The target is archaeal translation initiation factor 2 subunit beta: MDDSRYEMLLQRLYSKIPARSEKGAFRLEIPQPDVVWSGNRTILRNFDDYPKILRRDPEKLLLFLAKEIGTSANIVNEKAFFVGKWESTIFHSLLQKYIKEYVVCPVCNSPDTRVEKVKRLVFLTCEACGARSPIKGKFV

The starting binder is a nanobody: QLQLVESGGGLVQAGGSLRLSCTASGSFNLMGWFRQGPGKEREFVAYIFIRSGSTYYADSVKGRFTISRDNAKNTLYLQMNSLKSEDTAVYYCAAMGPSIPSGSVWGKGTRVTVSS

Here is the predicted structure of the unmutated complex.
């Protein structure tokens, strides 16, 4: 029995097992944005889910979304209100960018991170690998 | 009134490249490309935010398509490389912003056909 046949059988079995990506990246599941329009306003009704899942400051996350869109926004009763009519796909794309830039550890790609602020410096501290990475603090 | 005019569509062989253009004037915050293939619903392709220049791509085109804008010419581009037959669609330019009463304005579309 040669070892190459055994390896092929193992590979077929492993293809059915859910796995981390080949680069060791973690998958962070976020809810689909729940968006409705009311006049010239967009309400992200499940906004509060995102700072809770990401363990980030709601007002800082809102500031990021508002600045990327280029509009005014505020939080009322755990919902986010934006001037203008914006589709849910825009929020999903911006949330993915926020996660990549401000949540995911640049060393190991784990989303299990926290923000540490020391004087004017801001660090992303990874709970999975222990790395401390400098980040810009405007949106955290 | 804001008007969007697409151009650059055509027939191309698989693995080839095309560059779409969209001219626009007016006040808006975001421009993008969408597409609708035969018998399919319209889908997002790429966004560019005007002030920041930030770009976003659908997973199906990431690494192959590049959205860009020439602010001096008020022109949005979509560079499409490594084209596949599944990229065959009518491509629409769109602009969005709070000063647009309907929320968005759409062009008439330009057809891209990728032959194998």
């Amino acid at each position: 029995m040669d070892d190459s046949r055994y390896e092929m059988l193992l590979q077929r079995l492993y293809s059915k097992i859910p796995a981390r990506s080949e680069k060791g990246a973690f998958r962070l599941e976020i809810p689909q944005p729940d968006v409705v329009w009311s006049g010239n306003r967009t309400i992200l009704r499940n906004f509060d889910d995102y700072p809770k899942i990401l363990r980030r400051d709601p007002e800082k996350l809102l500031l990021f979304l508002a600045k990327e869109i280029g509009t005014s926004a505020n939080i009322v009763n755990e919902k986010a209100f934006f001037v203008g009519k914006w589709e849910s796909t825009i929020f999903h794309s911006l949330l993915q960018k926020y996660i990549k830039e401000y949540v995911v550890c640049p060393v190991c790609n784990s989303p299990d991170t926290r923000v540490e602020k020391v004087k004017r410096l801001v660090f992303l501290t990874c709970e999975a690998c222990g790395a401390r990475s400098p980040i810009k603090g405007k949106f955290v | 009134q804001l008007q969007l005019v697409e151009s650059g569509g055509g027939l191309v062989q698989a693995g080839g490249s095309l560059r779409l253009s969209c001219t626009a004037s007016g006040s808006f915050n975001l421009m993008g490309w969408f597409r609708q293939g035969p018998g399919k619903e319209r889908e997002f392709v790429a966004y560019i935010f005007i002030r920041s220049g930030s770009t976003y791509y659908a997973d199906s085109v990431k690494g192959r398509f590049t959205i860009s804008r020439d602010n001096a010419k008020n022109t949005l581009y979509l560079q499409m490389n490594s084209l596949k037959s599944e990229d065959t669609a009518v491509y629409y330019c769109a602009a969005m912003g709070p000063s647009i009463p309907s929320g968005s304005v759409w062009g008439k579309g330009t057809r891209v056909t990728v032959s194998s």

The target site combines helical residues (E68, I69, T89, I90, S93, L94, K97), strand residue V83 and loop residues (N40, G70, G84 to E87). Binder L30, Y47 and F49 gather around target I90, binder N29 and P98 lie against target W86, and binder Y56 covers target S93, L94 and K97. Numbering is sequential along each chain and follows no antibody scheme. All structures and binding verdicts come from computation, not measurement.

The M96->Q mutant is compared with the starting design, and its predicted binding is far worse. M96, at the base of CDR3, grazes target W86 and I90, whereas the mutant cannot be placed reliably. A polar amide may be ill suited to this hydrophobic spot.

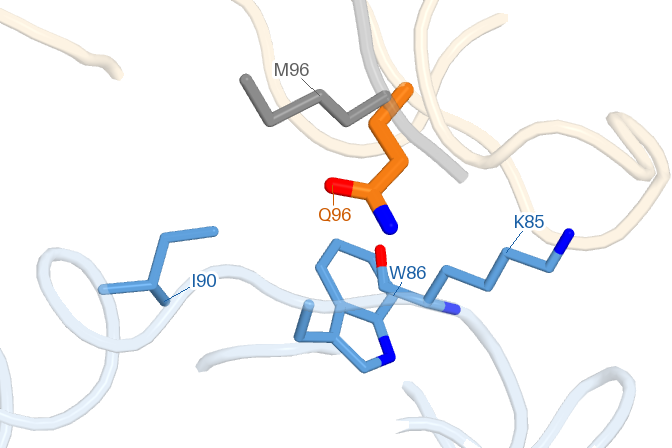
M96->Q is overlaid on the earlier pose, with the old side chain gray, the new one orange and target K85, W86 and I90 blue. Here and below, any dashes link polar atoms that lie close in one sampled model; only those that persist from model to model count as bonds in the text.

Per the model, F49->Y probably impairs recognition severely. In CDR2, F49 rests against target E68, I69, I90 and L94, and with tyrosine no dependable pose emerges. The largely nonpolar patch may have neither room nor a partner for the added hydroxyl.

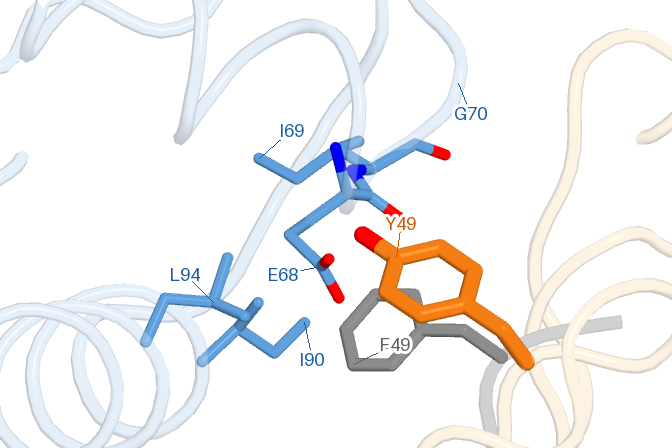
F49->Y is overlaid on the earlier pose beside target E68, I69, G70, I90 and L94.

When evaluated, G97->S helps predicted binding, and the mutant becomes the incumbent. Both residues at this CDR3 position only brush target W86, but the pose shifts and binder S54 loses its hydrogen bond to target E68. The contacts do not explain the gain, although serine may steady the loop.

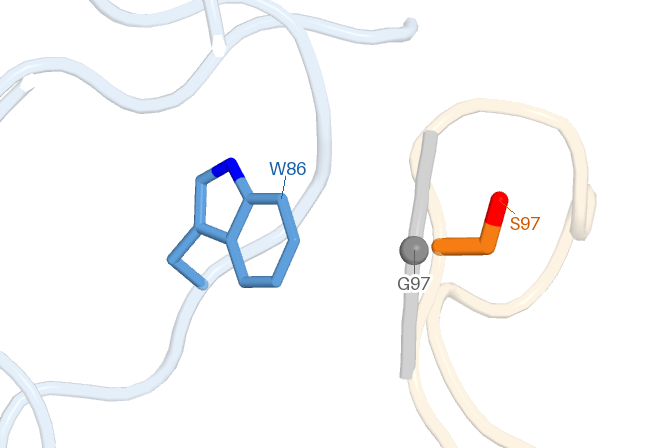
G97->S is shown with target W86.

Set against the incumbent, R51->A is predicted to bind about equally well and is not kept. R51 in CDR2 has no stable target contact. Alanine sits at the fringe of target K67, E68 and G70, and the bond from binder S54 to target E68 returns without evident benefit.

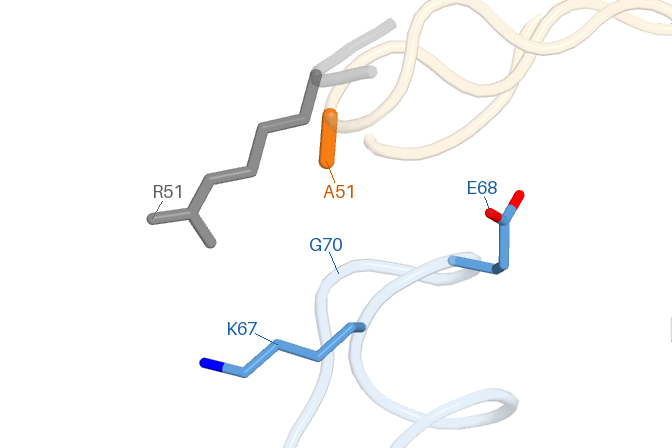
R51->A is shown with target K67, E68 and G70.

The model indicates that M96->I greatly impairs recognition. Methionine's light contacts with target W86 and I90 give way to an uncertain pose. Because isoleucine is also nonpolar, hydrophobicity alone seems insufficient, and the shape of methionine's flexible, unbranched chain may matter.

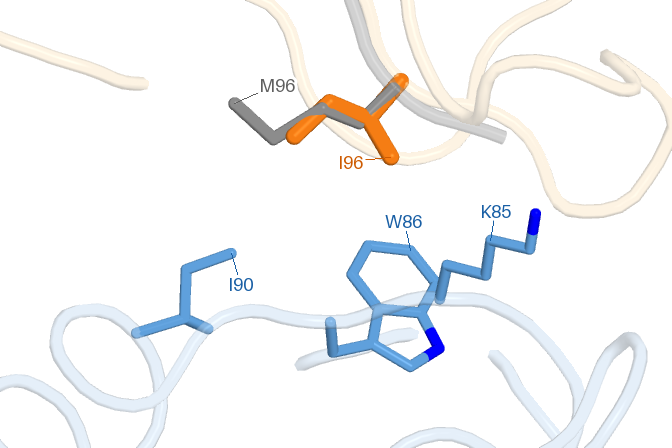
M96->I is shown with target K85, W86 and I90.

The S97->L mutation hurts computed binding badly. Serine lies just within reach of target W86, while the leucine mutant finds no convincing placement. A bulky side chain may not fit where glycine and serine do.

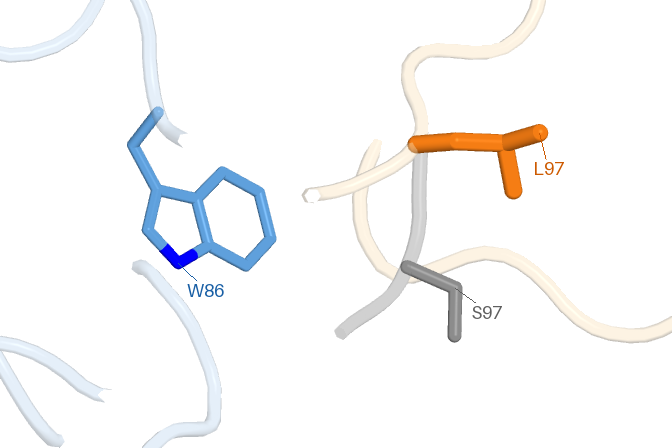
S97->L is shown with target W86.

The F49->I mutant is judged far worse than the incumbent in predicted binding. The incumbent's ring lies on target I90 and L94, and without it the binder cannot be positioned with confidence. Together with the tyrosine result, this suggests a need for a flat, wholly nonpolar ring.

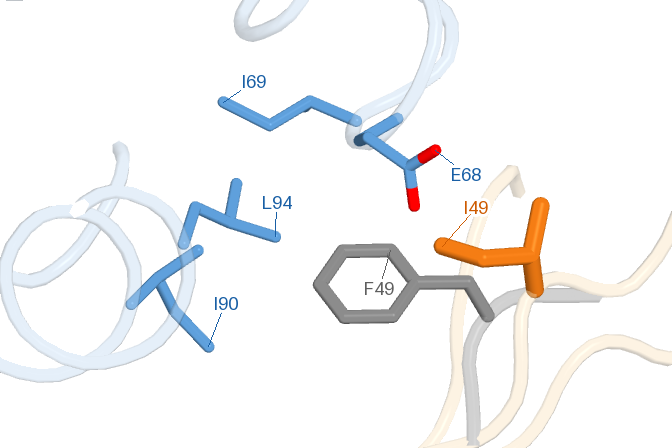
F49->I is shown with target E68, I69, I90 and L94.

Per the model, P101->L probably impairs recognition. Either residue makes a hydrogen bond from the CDR3 backbone to target K85, so the contacts leave the loss unexplained. Proline's rigidity may help hold the loop in shape.

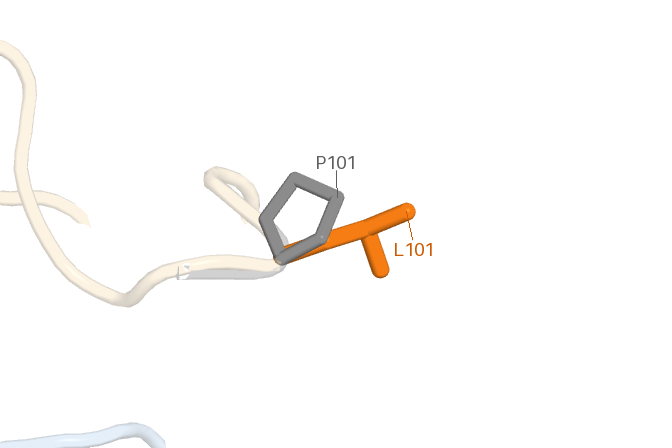
P101->L is shown with no target residue near enough to draw.

Evaluated now alongside S97, M96->Q again hurts predicted binding severely. Methionine still skims target W86 and I90, and glutamine again yields no reliable pose. Such sensitivity at so light a contact suggests that M96 supports the binder's own loop structure.

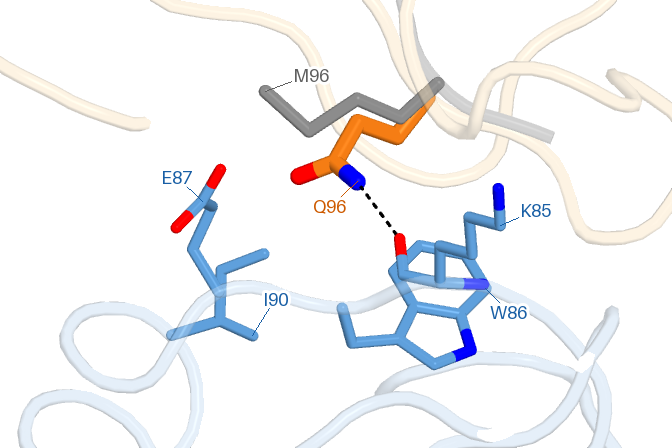
M96->Q is shown with target K85, W86, E87 and I90.

The S104->K mutant is compared with the incumbent, and its predicted binding is better, so it takes over. S104, late in CDR3, has no lasting target contact, whereas the longer, positively charged lysine forms a salt bridge with target E87. That pairing is the likely cause, though binder R51 also gains packing against target K67 and a hydrogen bond to its backbone.

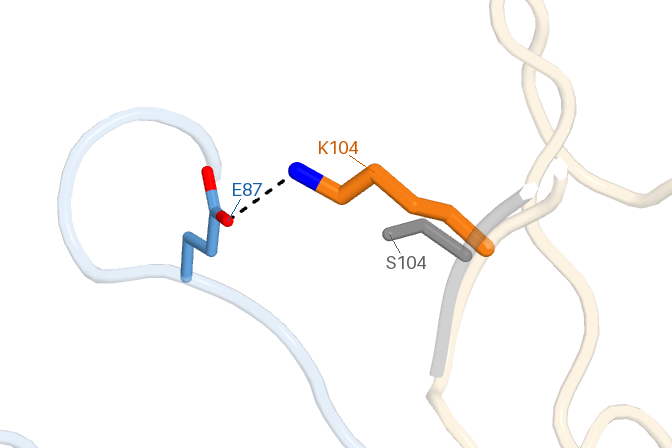
S104->K is shown with target E87.

According to the model, S102->T probably leaves recognition intact, and the incumbent stays. Both residues at this CDR3 position only graze target K85, so the extra methyl adds no evident packing. Binder R51 loses its contacts with target K67, which suggests that they contribute little.

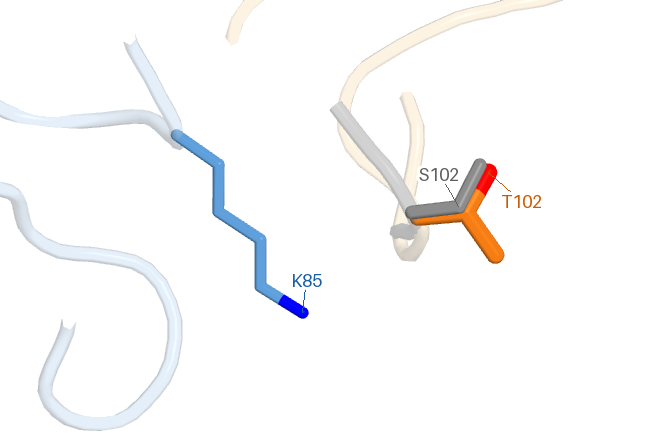
S102->T is shown with target K85.

Retested with K104 present, S97->L once more hurts computed binding badly. Serine's slight contact with target W86 is replaced by an unsettled pose. The added salt bridge apparently cannot offset the presumed crowding.

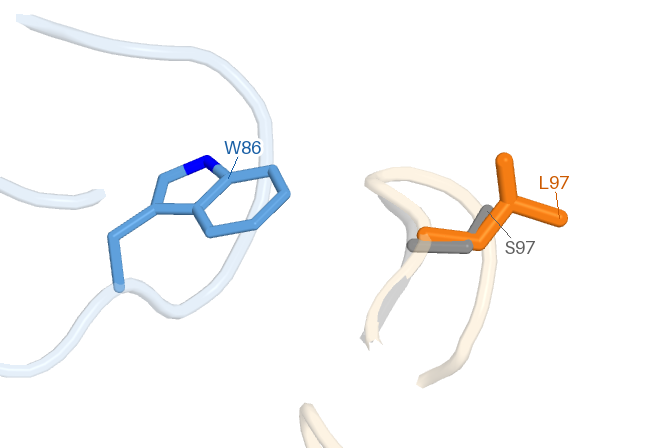
S97->L is shown beside target W86.

The L30->I mutant is predicted to bind better than the incumbent and replaces it. Leucine in CDR1 meets target I90, while isoleucine meets both W86 and I90. Branching closer to the backbone probably fits this hydrophobic pair better. The gain comes despite binder R51 losing its contacts with target K67.

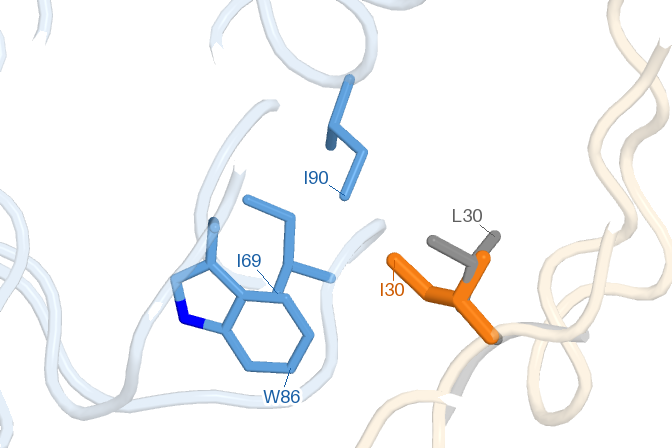
L30->I is shown with target I69, W86 and I90.

Per the model, N29->W probably impairs recognition severely. N29 in CDR1 hydrogen bonds to the backbone of target I69 and G70 and leans on W86. Tryptophan covers target G70, T71 and W86 but forfeits both bonds, and binder P98 loses its packing against target V83. A new bond from binder R51 to the target G70 backbone apparently fails to compensate.

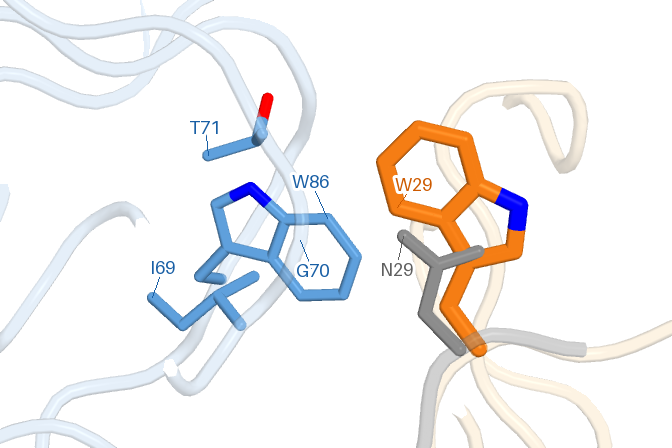
N29->W is shown with target I69, G70, T71 and W86.

When evaluated, N29->F hurts predicted binding, though less than tryptophan does. The ring likewise touches target G70, T71 and W86 without the backbone bonds, and binder P98 trades target V83 for G84. Losing the amide probably costs both mutants, and tryptophan's greater bulk may add to the penalty.

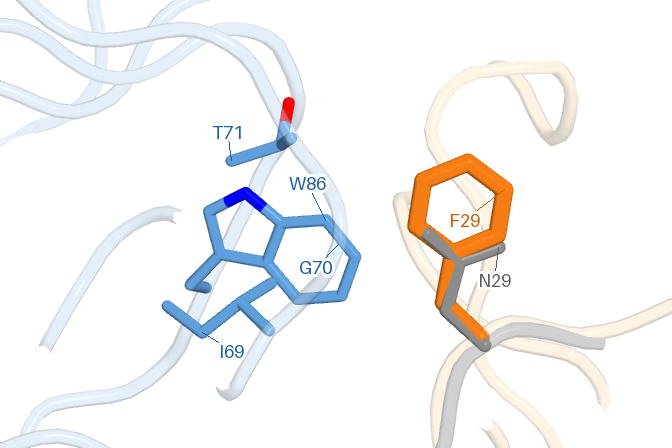
N29->F is shown with target I69, G70, T71 and W86.

The Y47->F mutant is judged equivalent to the incumbent in predicted binding and is not carried forward. At the edge of CDR2, phenylalanine keeps the packing against target T89 and I90 but loses the hydrogen bond to T89. The ring therefore seems to matter more than the hydroxyl.

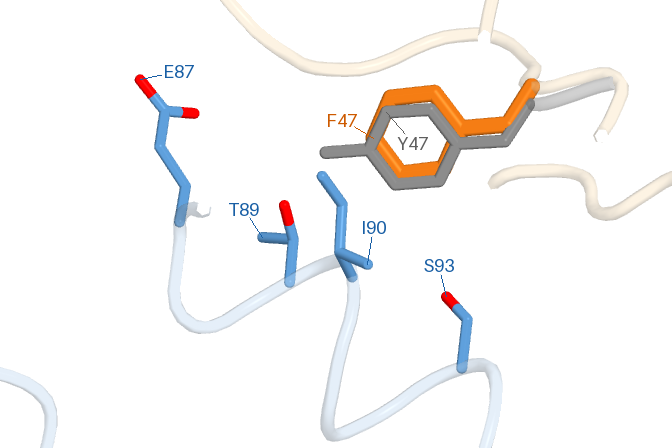
Y47->F is shown with target E87, T89, I90 and S93.

The best design of the series carries L30->I/G97->S/S104->K: QLQLVESGGGLVQAGGSLRLSCTASGSFNIMGWFRQGPGKEREFVAYIFIRSGSTYYADSVKGRFTISRDNAKNTLYLQMNSLKSEDTAVYYCAAMSPSIPSGKVWGKGTRVTVSS

Its predicted binding is far better than that of the start, and its modelled interface is moderately confident.

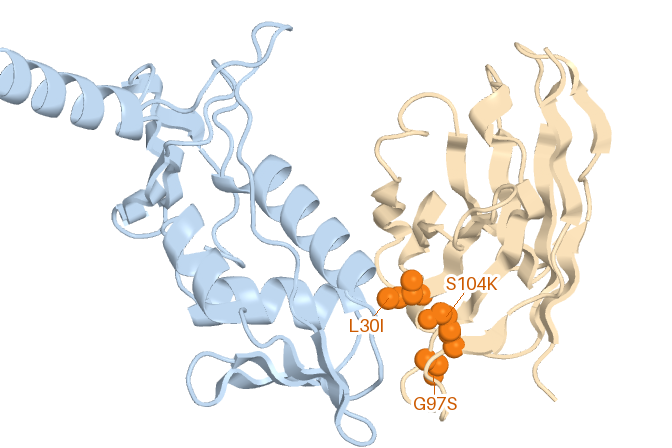
The final complex shows the target in pale blue and the binder in pale orange, with side chains that differ from the start as orange spheres.

Against this target, the predictions favor closely fitted nonpolar side chains over W86, I90 and L94. On the binder, that means isoleucine at 30, phenylalanine at 49 and an aromatic ring at 47, with or without a hydroxyl. Around this core they favor specific polar partners: asparagine at 29 for the backbone of target I69 and G70, and lysine at 104 for target E87. Binder S52, S54 and Y56 hydrogen bond to target E68, and binder P98 lies on target V83 and W86, although no mutant tests these positions.

In CDR3, the predictions prefer methionine at 96, a small serine at 97 and proline at 101, perhaps for loop shape, while binder positions 51 and 102 tolerate the changes tried. They argue against aromatic bulk at 29, tyrosine or isoleucine at 49, glutamine or isoleucine at 96, and leucine at 97 or 101.